User: What surface of the target does this nanobody cover?

Reply: It covers several short strands and neighboring loops, including the C-terminal stretch, of a sequence from a Chloroflexales RND transporter, possibly a single domain. Every structure and outcome here is computed, and nothing is measured.

User: These are the sequences, each numbered sequentially rather than by an antibody scheme.

Target: MSDRRENALHIPAAAVRSENGANVVSVVSTDKDGNQTVATQPVELGLRTSDQVEILSGLSDGQQVLVKE

Starting nanobody: QVKLEESGGGSVQTGGSLRLTCAASGRGASSHAMGWFRQAPGKEREFVSGISWNGGTTGYADSVKGRFTISRDNAKNTVDLQMNSLKPEDTAIYYCAAPRLVGFNTRPALYAYWGQGTQVTVSS

Predicted complex (target, then binder):
């Protein structure tokens, strides 16, 4: 049975932006030398509150998402 | 924009306990992950413990696992490090830090905001 899933991934609402009509987040990867690269990642949103938003697809647990100031 | 202040440092004997608190202020402080780092004289700053923006994920350096506990209270914008069973090798300046990320990392270079540090001294 697939009973291990359905831990909904939530991120701060401030981490999501709109780009060309799509919801996107910035995902950071760090190489072995400590250099960061940033990729724009389209995401599918679920339930949104004032502080956080559910991610239905496009992100995995453990991915590093930028928080905008 | 995020400001961090540590408190709770001091001197204790081996086997003792201390609780460090990192008070965060500034807009969006609760959206950042937080980490504790420490630096002993002559050594590089090293990761101690980290906690994700919402507290859902925590991590510990092997040297402190089972002895230290990280927690956060986003209503108060604080992150605490409970340090039990302290040893002389835990003596260091302890820093709290925050990256521009929702998750923590063990590398100090990935952290944008740093506190001033608090001294922890563990005597024999």
């Amino acid at each position: 049975m697939s009973d291990r899933r359905e831990n909904a991934l939530h991120i701060p609402a401030a981490a999501v932006r709109s780009e060309n009509g799509a919801n996107v987040v910035s995902v950071v990867s760090t190489d072995k030398d400590g250099n960061q690269t940033v990729a724009t990642q389209p995401v599918e949103l679920g339930l949104r509150t004032s502080d956080q938003v559910e991610i239905l697809s496009g992100l995995s647990d453990g991915q590093q998402v930028l928080v905008k100031e | 924009q995020v400001k961090l202040e540590e408190s709770g440092g001091g001197s204790v004997q081996t086997g003792g306990s201390l609780r460090l608190t990192c008070a965060a202020s500034g807009r969006g402080a609760s959206s950042h992950a937080m980490g504790w780092f420490r630096q002993a004289p002559g050594k590089e700053r090293e990761f101690v413990s980290g906690i994700s923006w919402n507290g859902g994920t925590t991590g510990y350096a092997d040297s402190v696992k089972g002895r230290f506990t990280i927690s956060r209270d986003n209503a108060k914008n604080t992150v605490d490090l409970q340090m039990n069973s302290l040893k002389p090798e835990d003596t260091a300046i302890y820093y709290c830090a925050a990256p521009r990320l929702v998750g923590f990392n063990t590398r100090p270079a990935l952290y944008a905001y740093w506190g001033q540090g608090t001294q922890v001294t563990v005597s024999s």

Each candidate is compared with the reference, the best design so far. What happens with tyrosine 113 to aspartate in the binder's CDR3?

Reply: The candidate ranks lower. Tyr113 only grazes the target's Glu69, yet with aspartate the complex cannot be modelled reliably. The two acids may repel, or the ring may be needed to support the loop.

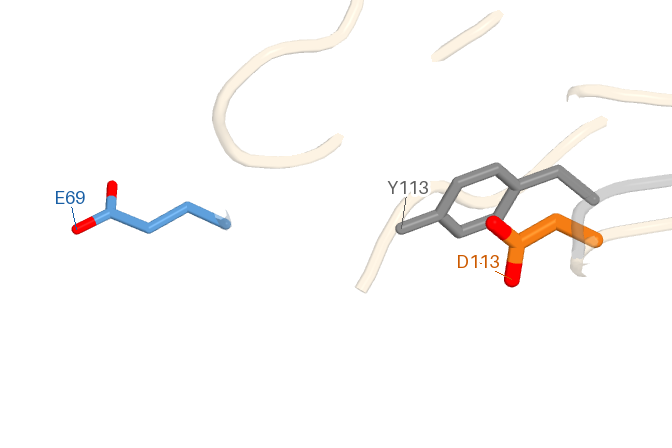
Tyrosine 113 to aspartate near target Glu69, with the old side chain gray, the new one orange and target residues blue. Dashes in these pictures mark polar contacts in a single prediction; the discussion ignores those that don't recur across predictions.

User: And tryptophan 53 to serine, in CDR2?

Reply: That is predicted to impair binding. Trp53 lies against the target's His10, Ile11, Pro12 and Gln52, and the serine version finds no dependable placement. Serine is probably too small to replace that broad ring.

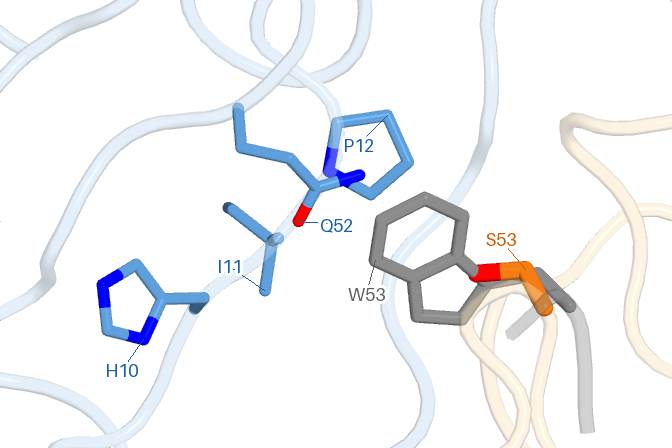
Tryptophan 53 to serine beside target His10, Ile11, Pro12 and Gln52.

User: What about valine 102 to threonine, in CDR3?

Reply: It is a large predicted gain and becomes the reference. Like valine, threonine rests on the target's Pro12 and Val65 and pairs backbones with Val65. It also adds a hydrogen bond to Val65's backbone, so the likely benefit is a hydroxyl gained without changing shape. Elsewhere, the binder's Arg107 settles against target Asp33 and Gly34, while its Leu101 leaves target Gln64.

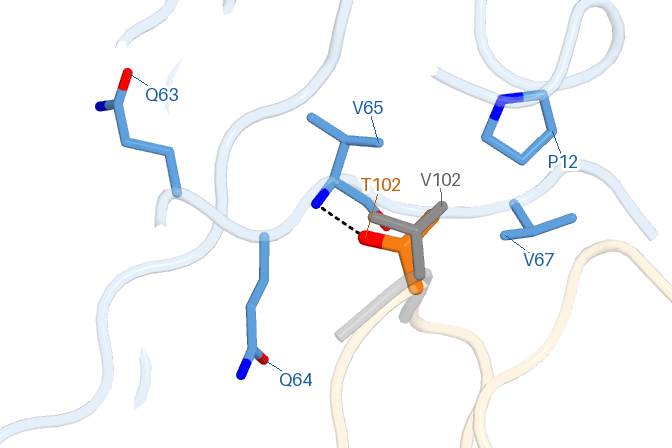
Valine 102 to threonine with target Pro12, Gln64 and Val65.

User: How does leucine 110 to methionine, also in CDR3, fare?

Reply: It ranks lower. Either side chain meets the target's Gln36, but the binder's Arg107 loses its hold on the target's Lys32 to Gly34 loop. The longer, more flexible methionine may unsettle this part of CDR3.

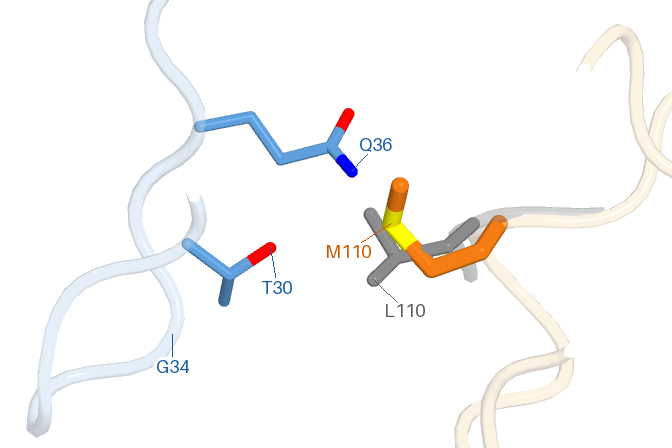
Leucine 110 to methionine near target Thr30, Gly34 and Gln36.

User: What does arginine 107 to glycine do?

Reply: The ranking is about the same, so the reference stays. Arg107 hydrogen-bonds to the backbone of target Lys32 and leans on Asp33 and Gly34, whereas glycine makes no lasting contact. Arginine's contacts apparently bring little net benefit.

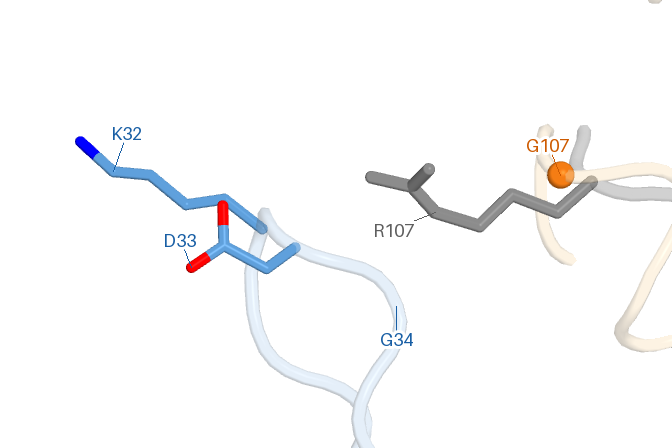
Arginine 107 to glycine beside target Lys32, Asp33 and Gly34.

User: And arginine 107 to phenylalanine?

Reply: This is predicted to boost binding greatly, and it joins Thr102 in the reference. The ring gives up the Lys32 hydrogen bond but covers target Thr30 as well as Asp33 and Gly34, and the binder's Leu110 now reaches Gly34 too. A flat, rigid face probably fits this loop better than a flexible charged chain.

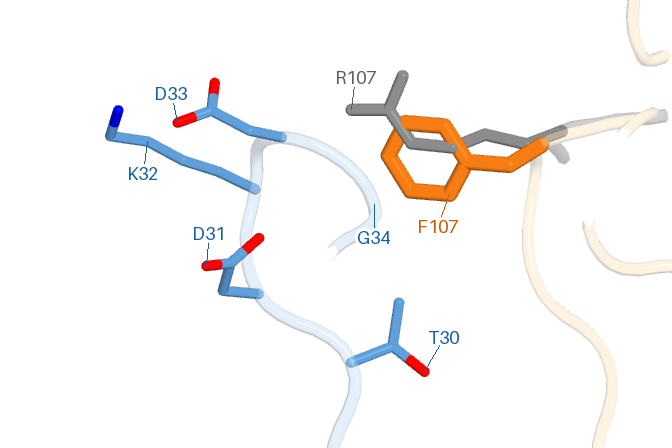
Arginine 107 to phenylalanine with target Thr30 through Gly34.

User: What about leucine 101 to arginine, in CDR3?

Reply: The swap is computed to be unfavorable. Arginine keeps leucine's contacts with target Val28 and Leu66 and adds hydrogen bonds to Thr30, Gln36 and Gln64. However, the binder loses the bond from its Phe104 backbone to Gln64, along with Leu110's contact with Gly34. The new bonds seem not to repay that disturbance.

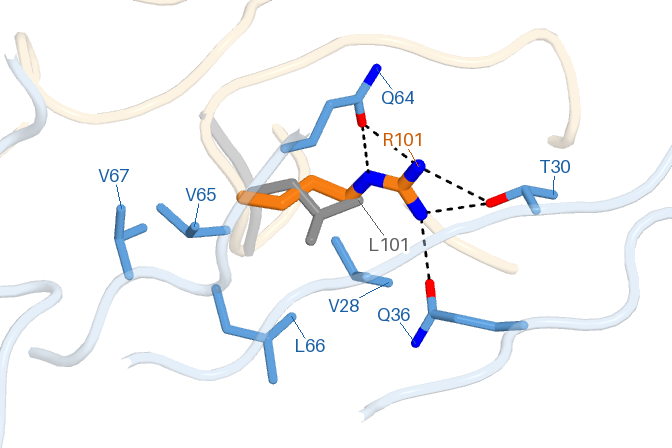
Leucine 101 to arginine among target Val28, Thr30, Gln36, Gln64 and Leu66.

User: And asparagine 105 to arginine, further along that loop?

Reply: That candidate ranks far lower. Asn105 only brushes target Gln36, while arginine lies against Thr30 and hydrogen-bonds to it and Gln64. Phe104's bond to Gln64 disappears, Phe107 leaves Thr30, and Leu110 leaves Gly34. Arginine appears to take target residues away from its own neighbors.

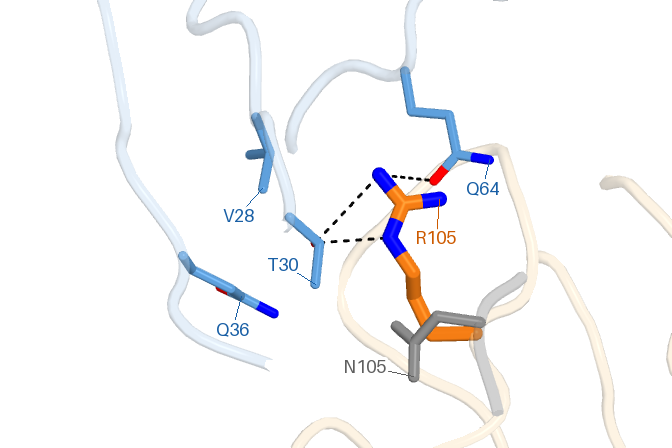
Asparagine 105 to arginine near target Thr30, Gln36 and Gln64.

User: How about phenylalanine 104 to leucine?

Reply: It is a large predicted loss. Either residue bonds to target Gln64 through its backbone. The binder's Asn105 gains a hydrogen bond to Thr30 and its Leu110 loses Gly34, but these shifts hardly explain so big a drop. The ring may brace CDR3 internally.

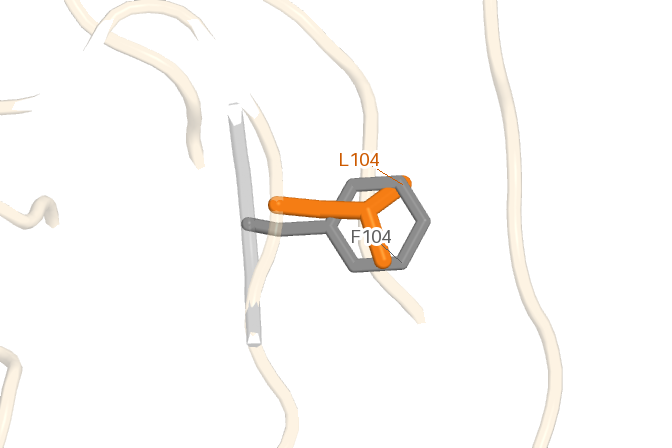
Phenylalanine 104 to leucine, with no target residue close enough to draw.

User: What happens with glycine 103 to threonine?

Reply: Predicted binding is sharply diminished. Glycine makes only glancing contact with target Gln64, whereas threonine presses against it, and the neighboring Phe104 loses its backbone bond to that residue. There may be no room for a side chain here.

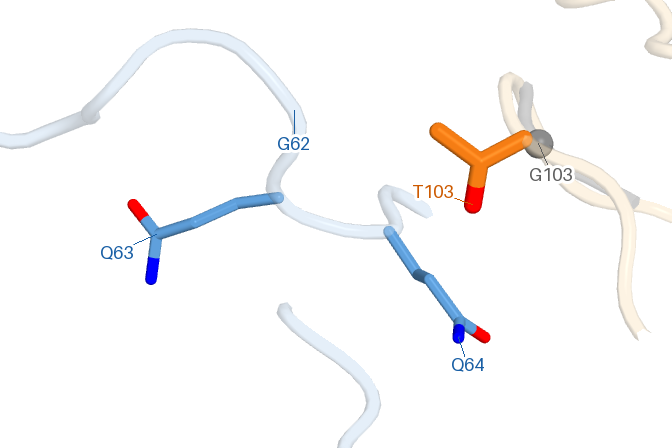
Glycine 103 to threonine beside target Gly62, Gln63 and Gln64.

User: And asparagine 105 to phenylalanine?

Reply: It is computed to be strongly unfavorable. In place of asparagine's light touch on target Gln36, the ring sits on Thr30 and Gln64. As with arginine, Phe104 loses its Gln64 bond and Phe107 loses Thr30, which suggests that bulk is the shared problem.

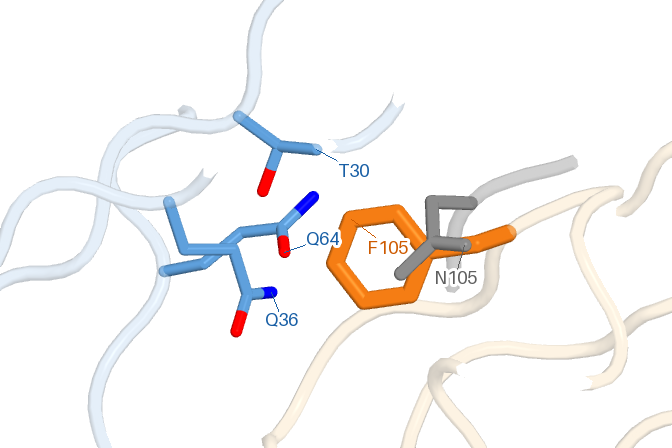
Asparagine 105 to phenylalanine near target Thr30, Gln36 and Gln64.

User: What about leucine 101 to valine?

Reply: It ranks about level with the reference, which keeps leucine. Valine still contacts target Val28 and Leu66 and adds Val65. This hydrophobic patch seems to accept either branched side chain.

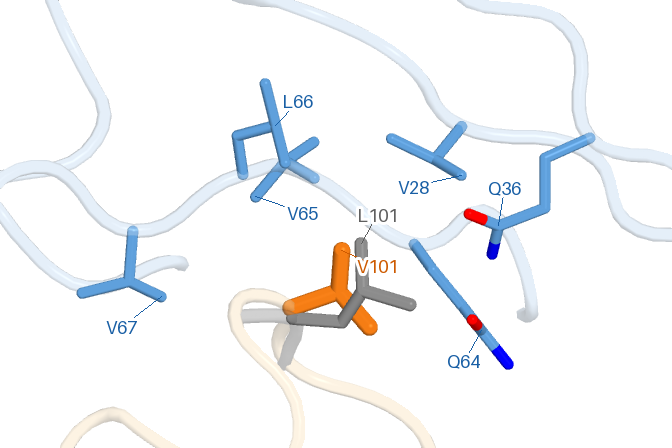
Leucine 101 to valine with target Val28, Val65 and Leu66.

User: How does glycine 103 to proline do?

Reply: It ranks far lower. Glycine sits just within reach of target Gln64, but with proline no trustworthy arrangement of the complex emerges. Proline's ring restricts the backbone, perhaps ruling out a bend that glycine allows.

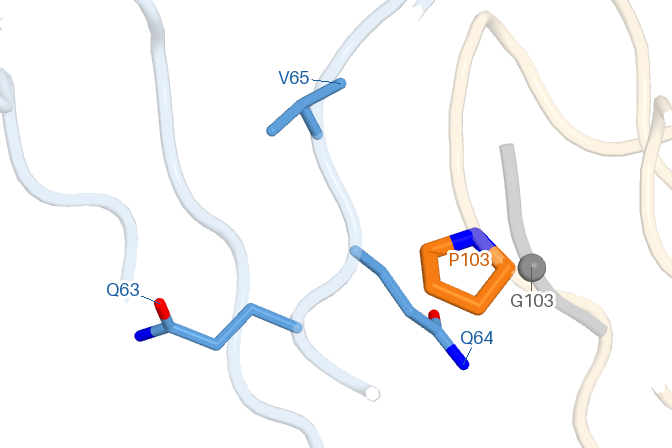
Glycine 103 to proline, overlaid on the reference's pose, with target Gln63, Gln64 and Val65.

User: And glycine 103 to serine?

Reply: This is predicted to impair binding severely. Serine leans on target Gln64, which glycine only skims, while the binder's Thr102 loses its packing against Val65 and Phe104 loses its Gln64 bond. Even a small side chain seems to distort this turn.

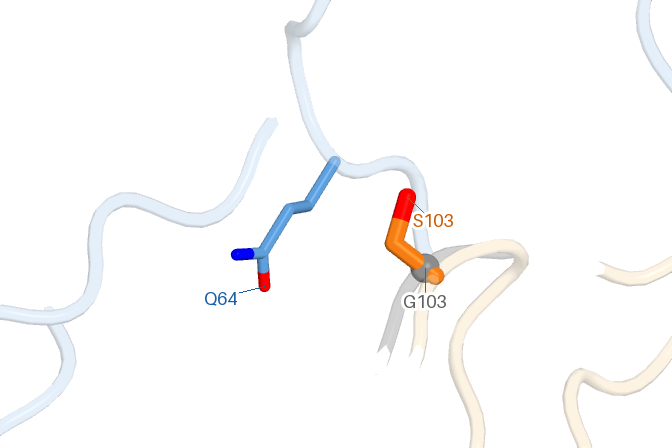
Glycine 103 to serine beside target Gln64.

User: What about arginine 100 to valine, in CDR3?

Reply: Predicted binding is essentially unchanged, and the swap is not kept. Both residues pair with target Val67 through a hydrogen bond between backbones, which plausibly makes the side chain secondary.

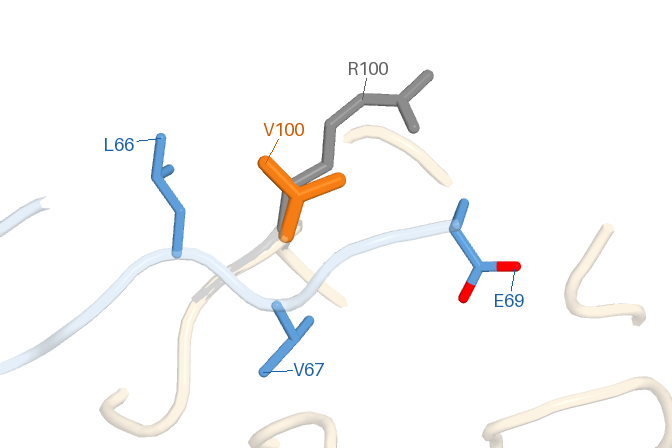
Arginine 100 to valine near target Leu66, Val67 and Glu69.

User: And phenylalanine 104 to serine?

Reply: The candidate ranks far lower. As with leucine, the backbone bond to target Gln64 survives and the binder's Leu110 loses Gly34. Since both a nonpolar and a polar replacement fare poorly, the ring itself probably matters, though the target contacts do not show why.

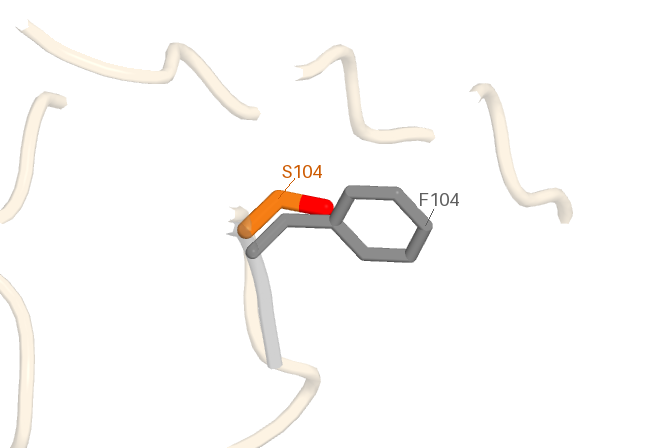
Phenylalanine 104 to serine, with no target residue near enough to show.

User: What does arginine 27 to serine do, in CDR1?

Reply: It makes no real difference to the ranking, so the reference stands. Both residues are at the fringe of target Glu69, and the opposite charges apparently contribute little.

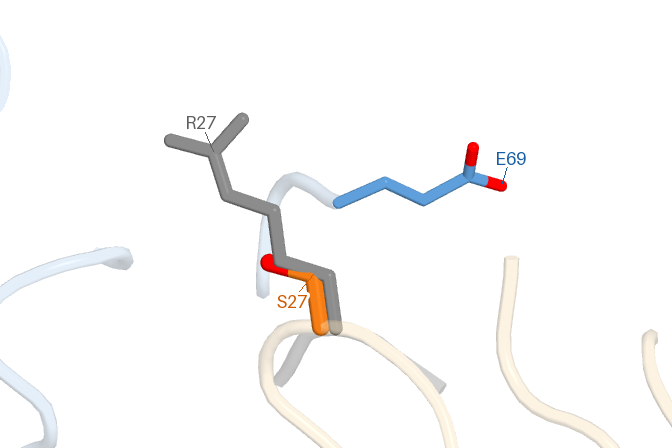
Arginine 27 to serine near target Glu69.

User: How about leucine 101 to proline?

Reply: That is a large predicted loss. Proline touches target Val28 and Leu66 just as leucine does, so the contacts do not explain it. It may strain the backbone between binder residues 100 and 102, which both pair with the target's strand edge.

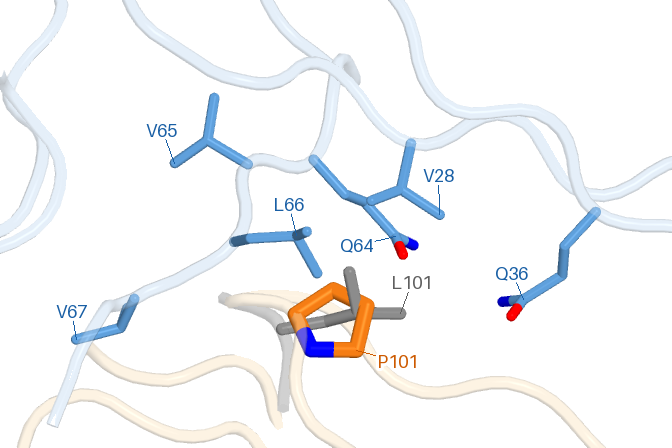
Leucine 101 to proline with target Val28, Val65, Leu66 and Val67.

User: And phenylalanine 107 to tyrosine?

Reply: The swap is predicted to diminish binding. Tyrosine keeps the ring's contacts with target Thr30, Asp33 and Gly34 and adds a hydrogen bond to the Lys32 backbone. That bond may not repay the cost of stripping water from the hydroxyl, and arginine's bond to the same residue also seems worth little.

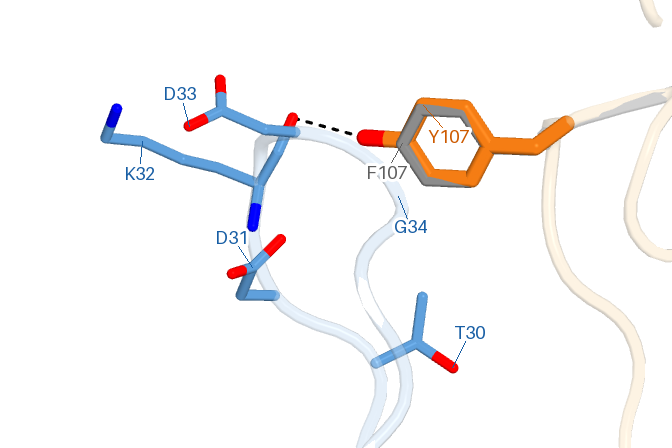
Phenylalanine 107 to tyrosine with target Thr30 through Gly34.

User: Which design is best overall?

Reply: The one carrying valine 102 to threonine and arginine 107 to phenylalanine. It ranks far higher than the start, and its interface is predicted with confidence.

Final nanobody: QVKLEESGGGSVQTGGSLRLTCAASGRGASSHAMGWFRQAPGKEREFVSGISWNGGTTGYADSVKGRFTISRDNAKNTVDLQMNSLKPEDTAIYYCAAPRLTGFNTFPALYAYWGQGTQVTVSS

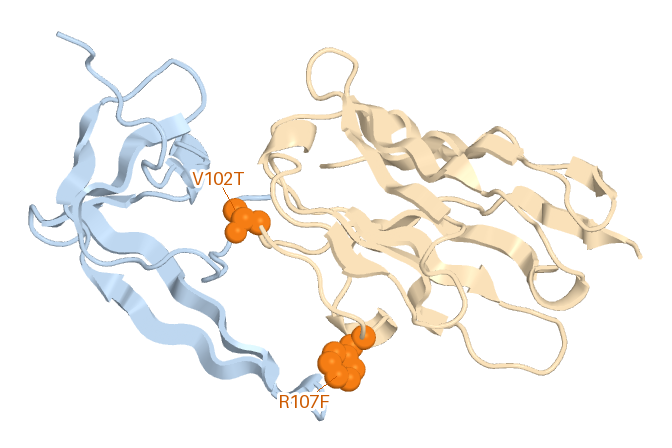
The final complex, with the target pale blue, the binder pale orange and the changed side chains as orange spheres.

User: So what does this target want from a binder?

Reply: The predictions favor a CDR3 that pairs its backbone with target Val65 and Val67 through binder positions 102 and 100, with threonine at 102 adding a hydrogen bond. They favor leucine or valine at 101 against target Val28 and Leu66, phenylalanine at 107 over Thr30, Asp33 and Gly34, and leucine at 110 beside Gln36. In CDR2, Trp53 should stay to cover the target's Pro12 region.

The binder's Gly103, Phe104, Asn105 and Tyr113 are also best kept, although their side chains, where present, make little target contact. Positions 27 and 100 each tolerate the one replacement tried. The predictions disfavor a side chain at 103, bulk at 105, proline or arginine at 101, and an acid at 113. Above all, they caution against new contacts that displace existing ones, especially the bond from Phe104's backbone to the target's Gln64.